A binder for this site on the DUF2917 domain-containing protein from Bordetella genomosp. 13 faces a mixed chemical problem. A sheet surface presents a tryptophan and aliphatic side chains among serines and acidic residues, while a nearby strand offers backbone hydrogen bonds flanked by lysine and arginine.

Target: MSFSLPPGAAVKLRRAVGVRILCRTGTLWVSEYRRAEDLVLQAGQCAQVGSDSAIVLSGLPSAEVEIQQPESRP

Starting minibinder, 81 residues: SSLEIVLEEALEIILEQLKKKGSPDKKEYEKIVKSFNKLKKIMEKNGVSAEEARKALQAKAAAFLGILPEDDDNFMFIELQ

The predicted pose of the binder on its target:
Amino acid sequence: MSFSLPPGAAVKLRRAVGVRILCRTGTLWVSEYRRAEDLVLQAGQCAQVGSDSAIVLSGLPSAEVEIQQPESRP
Amino acid sequence: SSLEIVLEEALEIILEQLKKKGSPDKKEYEKIVKSFNKLKKIMEKNGVSAEEARKALQAKAAAFLGILPEDDDNFMFIELQ
Repeated sequence: MSFSLPPGAAVKLRRAVGVRILCRTGTLWVSEYRRAEDLVLQAGQCAQVGSDSAIVLSGLPSAEVEIQQPESRP
Repeated sequence: SSLEIVLEEALEIILEQLKKKGSPDKKEYEKIVKSFNKLKKIMEKNGVSAEEARKALQAKAAAFLGILPEDDDNFMFIELQ
């Protein structure tokens, strides 16, 4: 699943443990719910979600994002 | 005002709200400050405007404090099974 985050937009993911988040273009800011630590992904970098906590994705200032679910198959 | 001022003001607001709910310990405070300094450098490098930064910081505050901004129209809600 892919989508764009224009400036000022944010996406909230829930129950995303095991999901992989890839920054395709731009710069992606990844924040975990109630966590002070966050990640910043540059284009081509990815991270895997390790908790059930909600995650907020924002662009800095924008990004194109790909979300890969571990059980998603055609 | 500069991007730095917006970021510092947002940090102060978040820390003020945390004190009302229960003061963060020294480790948590340091993590919050370090996170904001990292974001400041990235936003300056990428040419993020003060208005763009304010919106991104609203999303961060909502995530960290466990609340949503009053205006939810800027959130795309995706629930994964």

All structures and binding outcomes here come from computed models of the complex, not from measurement. Each mutant is built on and compared with the baseline, the best design so far. Residues belong to the binder unless marked as the target's.

## Mutant 1

Ile42Trp/Leu65Gln replaces an isoleucine resting on target Val40 and a leucine grazing target Arg34. With these installed, the binder is predicted to prove far inferior. No reliable pose emerges; tryptophan may be too bulky here, though either edit could be responsible.

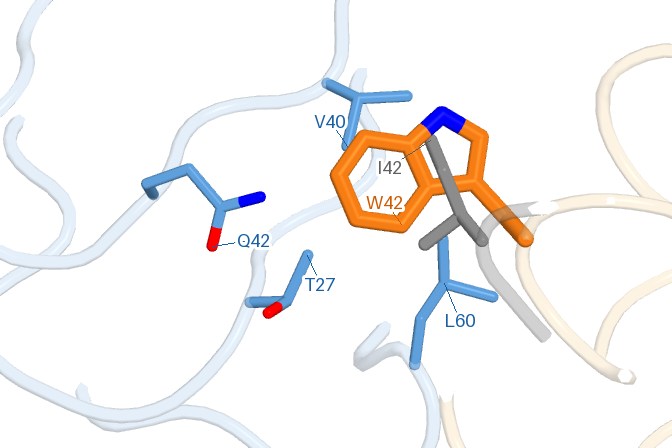
Ile42Trp, old side chain gray and new orange, with target Thr27, Val40, Gln42 and Leu60 in blue. Throughout, dashed lines are the polar contacts of just the one model drawn; the text follows the consensus of the predictions, so the two can differ.

## Mutant 2

Val48Tyr/Phe77Tyr alters a loop contact with target Leu60 and Pro61 and a strand contact with target Arg14. After these edits, the modeled binder likely binds much more loosely. Its placement is uncertain, so crowding by Tyr48 is only a guess.

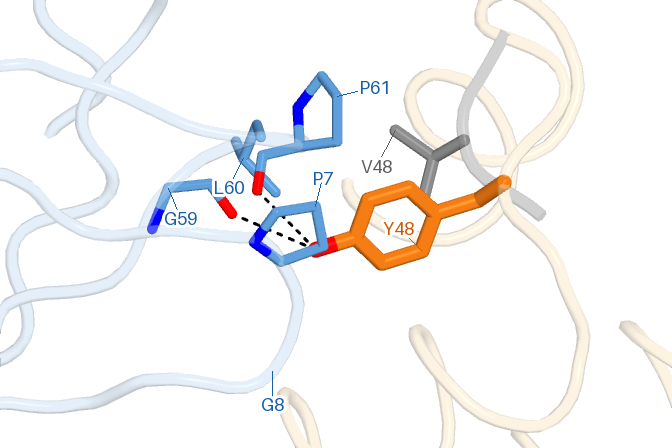
Val48Tyr with target Pro7, Gly8, Leu60 and Pro61.

## Mutant 3

In Lys31Asn/Lys60Met/Phe75Glu, the original Lys31 meets target Glu37, and Phe75 target Ala10. Lys60 lies on target Trp29, hydrogen-bonds to the target's Ala36 backbone and forms a salt bridge with target Asp38. The edits leave a weaker predicted binder. With no dependable pose, the loss of Lys60's polar bonds is just one possible cause.

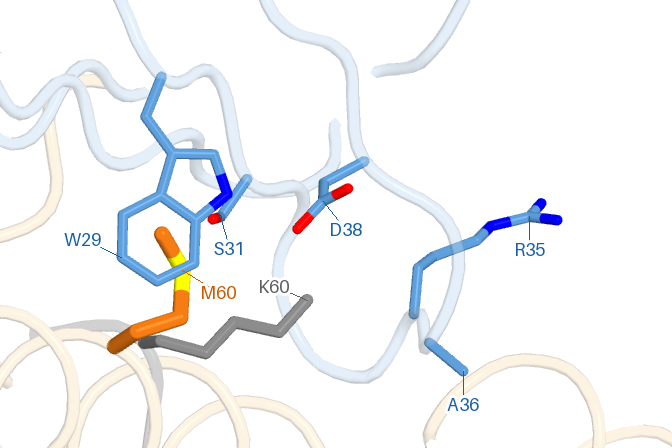
Lys60Met laid onto the baseline pose, with target Trp29, Ala36 and Asp38.

## Mutant 4

Ile42Trp/Asn46Leu/Phe75Thr changes the residues covering target Val40 and Ala10, plus Asn46, which hydrogen-bonds to target Thr27 and the target's Leu60 backbone. As modeled, this combination appears to impair binding. The pose is unresolved, but leucine's side chain cannot supply the amide's hydrogen bonds, which may contribute.

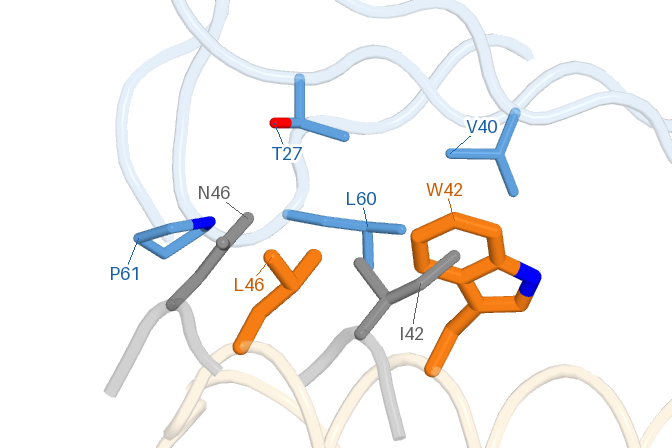
Asn46Leu and Ile42Trp with target Thr27, Val40 and Leu60.

## Mutant 5

Lys31Leu/Ile42Phe swaps helix 2 residues that touch target Glu37 and Val40, respectively. If you make these edits, predicted binding goes down. No trustworthy pose results. Every mutant with an aromatic residue at 42 loses ground, suggesting limited room, although none isolates that edit.

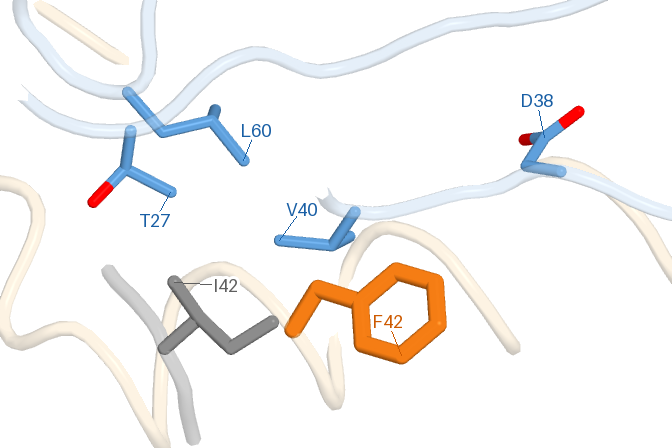
Ile42Phe with target Thr27, Asp38, Val40 and Leu60.

## Mutant 6

Lys60Phe/Phe64Ala removes the lysine spanning target Trp29, Ala36 and Asp38, and the ring lying along target Arg34, Arg35 and Ala36. With this pair, the binder is expected to bind less tightly. It cannot be placed confidently. Like methionine, phenylalanine may leave polar groups around position 60 unsatisfied, while Ala64 offers little packing surface.

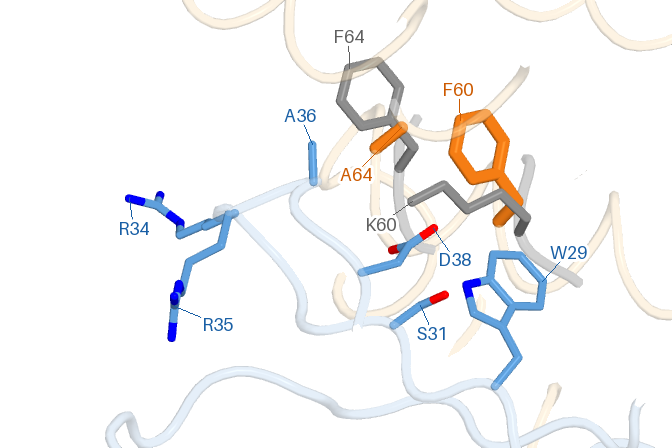
Lys60Phe and Phe64Ala with target Trp29, Arg34, Arg35, Ala36 and Asp38.

## Mutant 7

Glu52Thr/Lys60His edits the glutamate against target Pro7 and Pro61 and the lysine paired with target Asp38. With both installed, the binder is predicted to prove superior, and it replaces the starting design as the baseline.

Thr52 keeps the proline contacts. His60 gives up the salt bridge but fits against target Trp29, Val30, Ser31 and Val56, hydrogen-bonding to target Ser31 and Ser58. A ring that both packs and hydrogen-bonds plausibly suits this mixed patch, though Thr52 may share the credit.

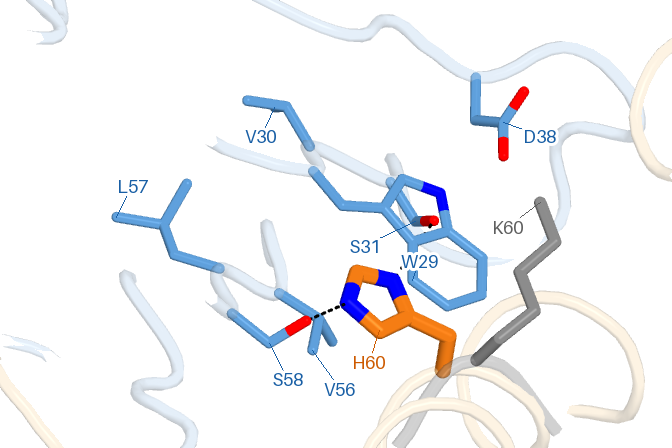
Lys60His with target Trp29, Ser31, Asp38, Val56 and Ser58.

## Mutant 8

Leu68Phe/Gln81Ser changes loop residues that only brush target Lys12 and Arg15, respectively. After these edits, the modeled binder likely binds as before, so the baseline stands. Phe68 reaches target Lys12, Tyr33, Ala54 and Val56, and Ser81 skims target Gln69. The contacts do not explain why the added packing brings no gain.

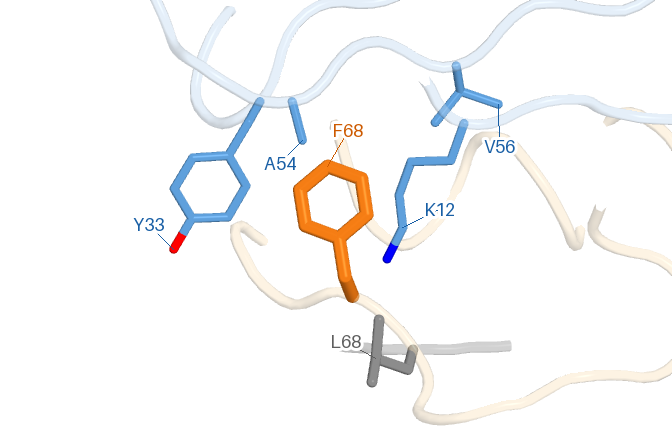
Leu68Phe with target Lys12, Tyr33, Ala54 and Val56.

## Mutant 9

Lys38Asn/Phe77Ile replaces a lysine scarcely reaching target Val40 and a ring against target Lys12 and Arg14. The pair leaves a stronger predicted binder and is carried forward.

Both new residues keep the old partners, while Phe75 gains target Val56 and Glu79 gains a salt bridge to target Arg14. Beta-branched isoleucine favors strands and may steady this one, but its effect is not separated from that of Asn38.

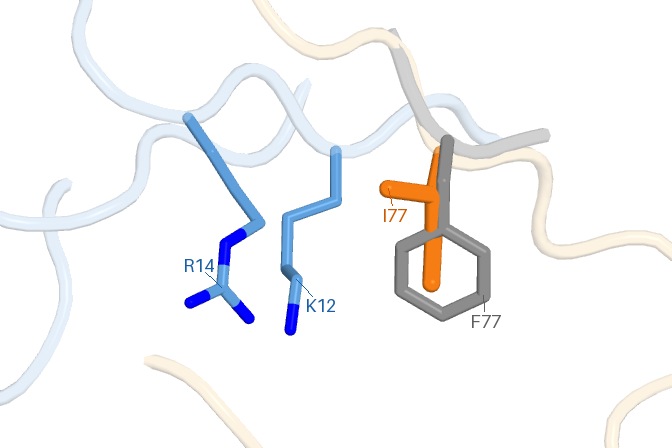
Phe77Ile with target Lys12 and Arg14.

## Mutant 10

Glu28Lys/Leu39Ile/Lys55Glu alters residues touching target Ala36, Trp29 and Gly8, in that order. In the model, this appears to leave binding unaffected, and the edits are dropped. Ile39 adds target Leu60, Glu55 holds target Gly8, and Lys28 makes only glancing contact. Added packing may offset a lost salt bridge between Glu79 and target Arg15.

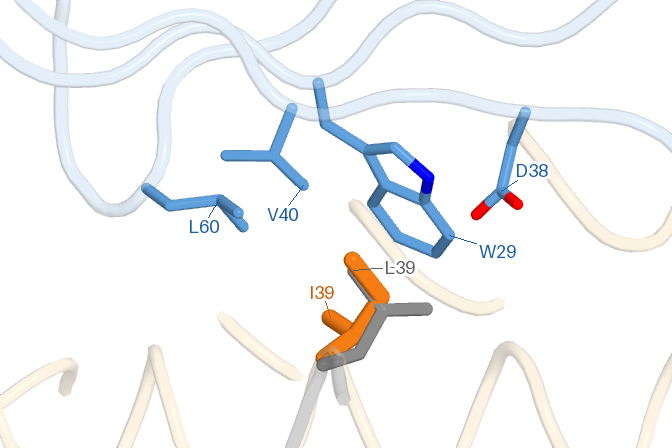
Leu39Ile with target Trp29, Val40 and Leu60.

## Mutant 11

Glu28Ile/Gln81Leu replaces a glutamate on target Ala36 and a terminal glutamine grazing target Arg15 and Gln69. If you make these edits, computed binding stays put, as does the baseline. Both new side chains hardly reach the target, so they probably bury little surface.

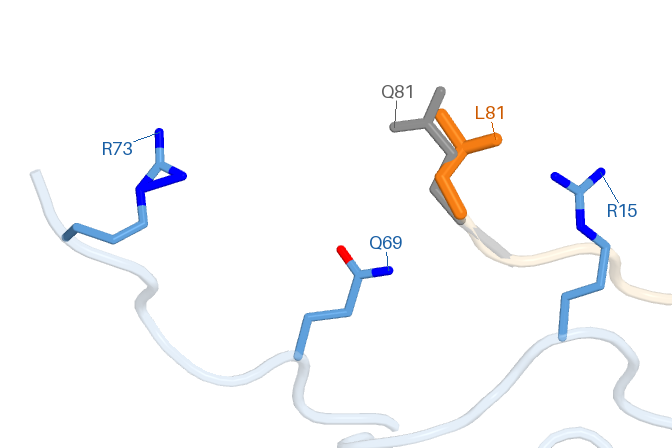
Gln81Leu with target Arg15, Gln69 and Arg73.

## Mutant 12

Phe64Trp/Leu65Glu enlarges the ring on target Ala36 and charges a position with no stable partner. With these edits, the binder is expected to bind less tightly. Trp64 turns to target Trp29, Ser31 and Asp38, and Glu65 brushes target Tyr33. The larger ring may disrupt nearby polar pairs: Ser35 loses its hydrogen bond to target Asp38, and Lys31 its salt bridge to target Glu37.

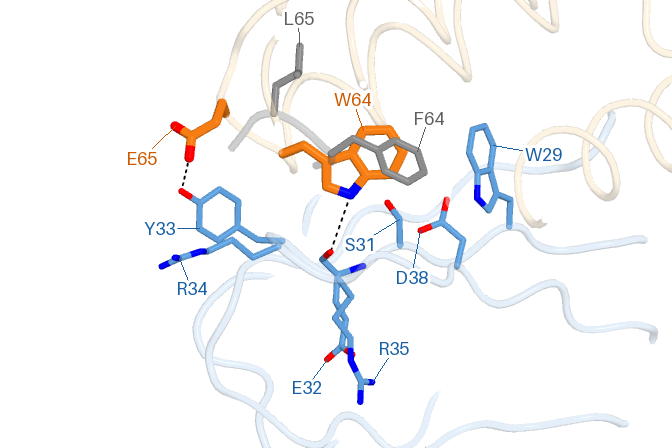
Phe64Trp and Leu65Glu with target Trp29, Ser31, Tyr33 and Asp38.

## Mutant 13

Asn46Gln/Asp73Pro/Ile77Val lengthens the amide bonded to target Thr27 and Leu60, changes a loop residue without steady contact, and trims the side chain on target Lys12 and Arg14. With these installed, the binder is predicted to prove inferior. The pose shifts and Gln46 bonds to target Gln42 instead; Val77 keeps its partners and Pro73 finds none. Asparagine's shorter reach may matter.

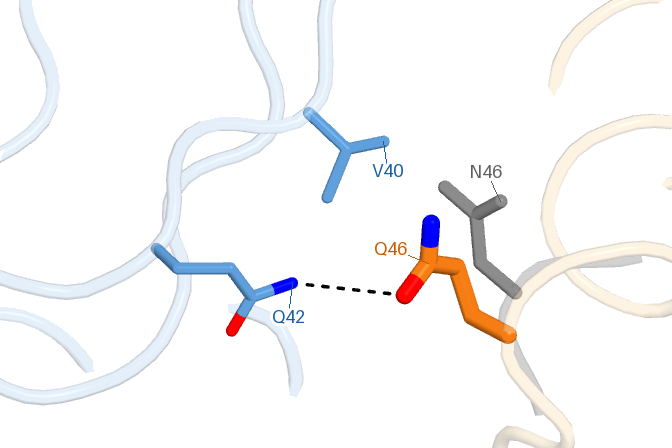
Asn46Gln, the old binder laid onto the new pose, with target Val40 and Gln42.

## Mutant 14

Leu39Phe/Glu79Asp changes a leucine on target Trp29 and a glutamate salt-bridged to target Arg14 and Arg15. After these edits, the modeled binder likely binds more loosely. Phe39 spreads over target Trp29, Asp38 and Val40, Ser35 loses its bond to target Asp38, and Asp79 pairs only with target Arg15. Crowding by the ring is a plausible cause.

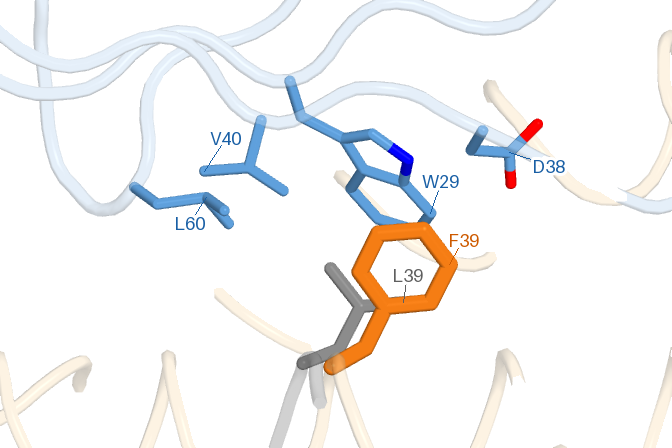
Leu39Phe with target Trp29, Asp38 and Val40.

## Mutant 15

Thr52Tyr/Ala62Tyr replaces small residues, the first against target Pro7 and Pro61, the second just reaching target Tyr33. The tyrosines leave a weaker predicted binder. Tyr52 trades target Pro61 for target Gly8, which Lys55 no longer touches, and Tyr62 has no lasting partner. Tyrosine may be too large beside the prolines.

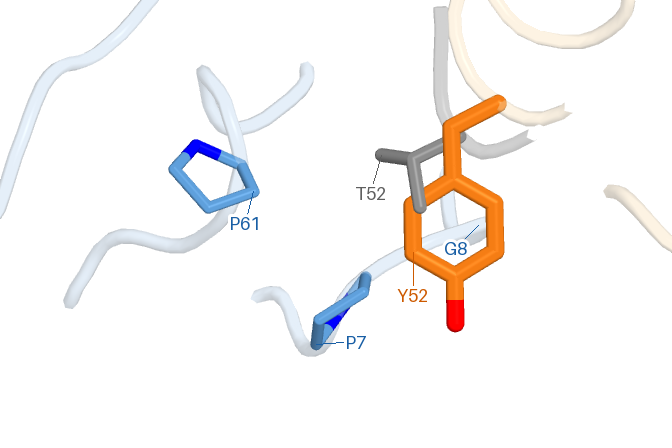
Thr52Tyr with target Pro7, Gly8 and Pro61.

## Mutant 16

Of the residues replaced in Lys34Arg/Leu39Ile/Ala61Ile, only Leu39 has a steady partner, target Trp29. As modeled, the combination appears to enhance binding, and it becomes the baseline.

Ile39 stays on target Trp29, joined by Met43, while Ile42 gains target Leu60 and Phe64 regains target Arg35. The binder's Arg34 and Ile61 make no steady target contact. Since Leu39Ile also appears in a neutral mutant, they may help indirectly, perhaps by settling the helices.

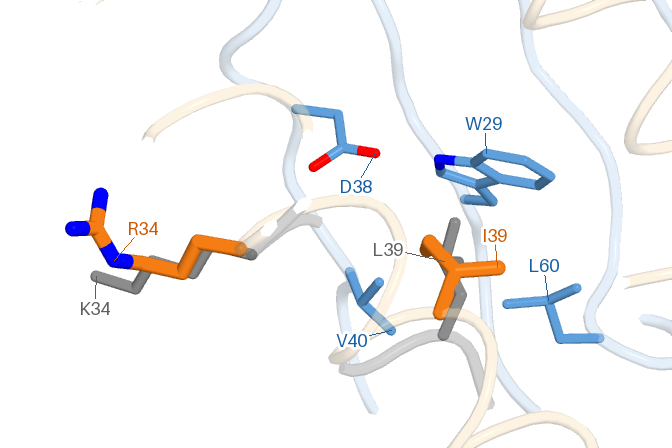
Leu39Ile and Lys34Arg with target Trp29, Asp38, Val40 and Leu60.

## Mutant 17

Glu79Asp/Leu80Met shortens the acid paired with target Arg15 and replaces a leucine nestled against target Ala16, Val19 and Gln69. If you make these edits, predicted binding goes up, and both are kept.

Asp79 retains the salt bridge. Met80 keeps leucine's contacts, extends to target Met1 and Ile67, and hydrogen-bonds through its backbone to target Gln69. Its longer, flexible side chain seems the likelier contributor, since Glu79Asp also occurs in a losing mutant, but neither edit is tested alone.

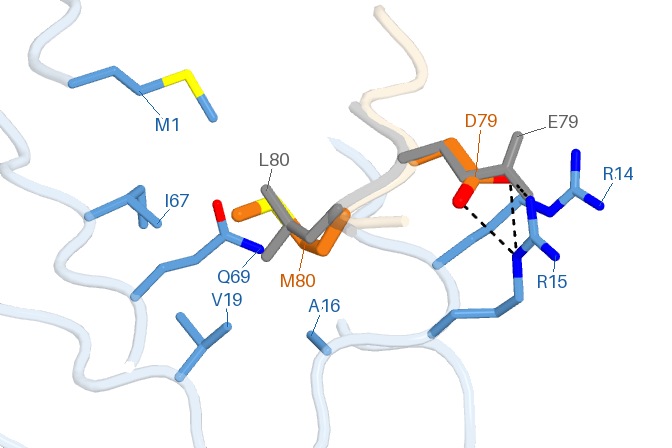
Leu80Met and Glu79Asp with target Met1, Arg15, Val19, Ile67 and Gln69.

## What the target asks for

The best design carries Lys34Arg/Lys38Asn/Leu39Ile/Glu52Thr/Lys60His/Ala61Ile/Phe77Ile/Glu79Asp/Leu80Met. It is predicted to bind far better than the start, with a confidently modeled interface.

Final sequence: SSLEIVLEEALEIILEQLKKKGSPDKKEYEKIVRSFNNIKKIMEKNGVSAETARKALQAHIAAFLGILPEDDDNFMIIDMQ

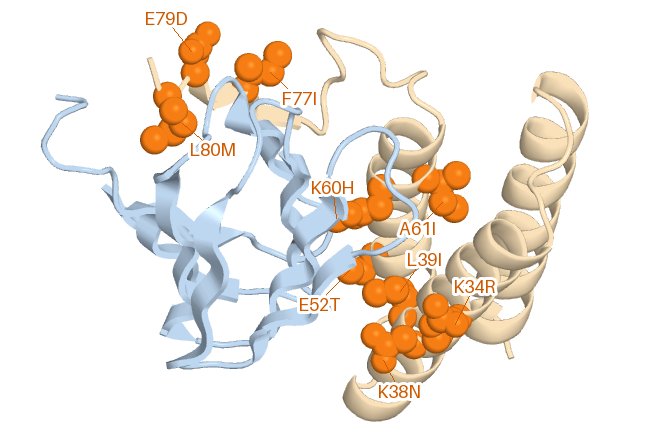
The final complex, target pale blue and binder pale orange, with side chains that differ from the start as orange spheres.

The predictions favor aliphatic packing over target Trp29, Val40 and Leu60, supplied by Ile39, Ile42, Met43, Val48, Ala56 and Leu57. Around it they favor polar groups of suitable reach: His60 for target Ser31 and Ser58, Asn46 for target Thr27, and a compact Thr52 beside the target's prolines.

Along the target's strand from Ala10 to Arg14, the favored designs keep backbone pairing through Asn74, Met76, Ile78 and Met80. The best has isoleucine at 77, an acid at 79 for target Arg15, and hydrophobic side chains at 78 and 80.

Because the edits come in groups, the cautions are inferences: avoid aromatics at 39, 42, 48 and 52, purely hydrophobic residues at 60, and replacing Asn46 or Phe64. Extra packing alone does not ensure better predicted binding, especially when it costs existing polar bonds.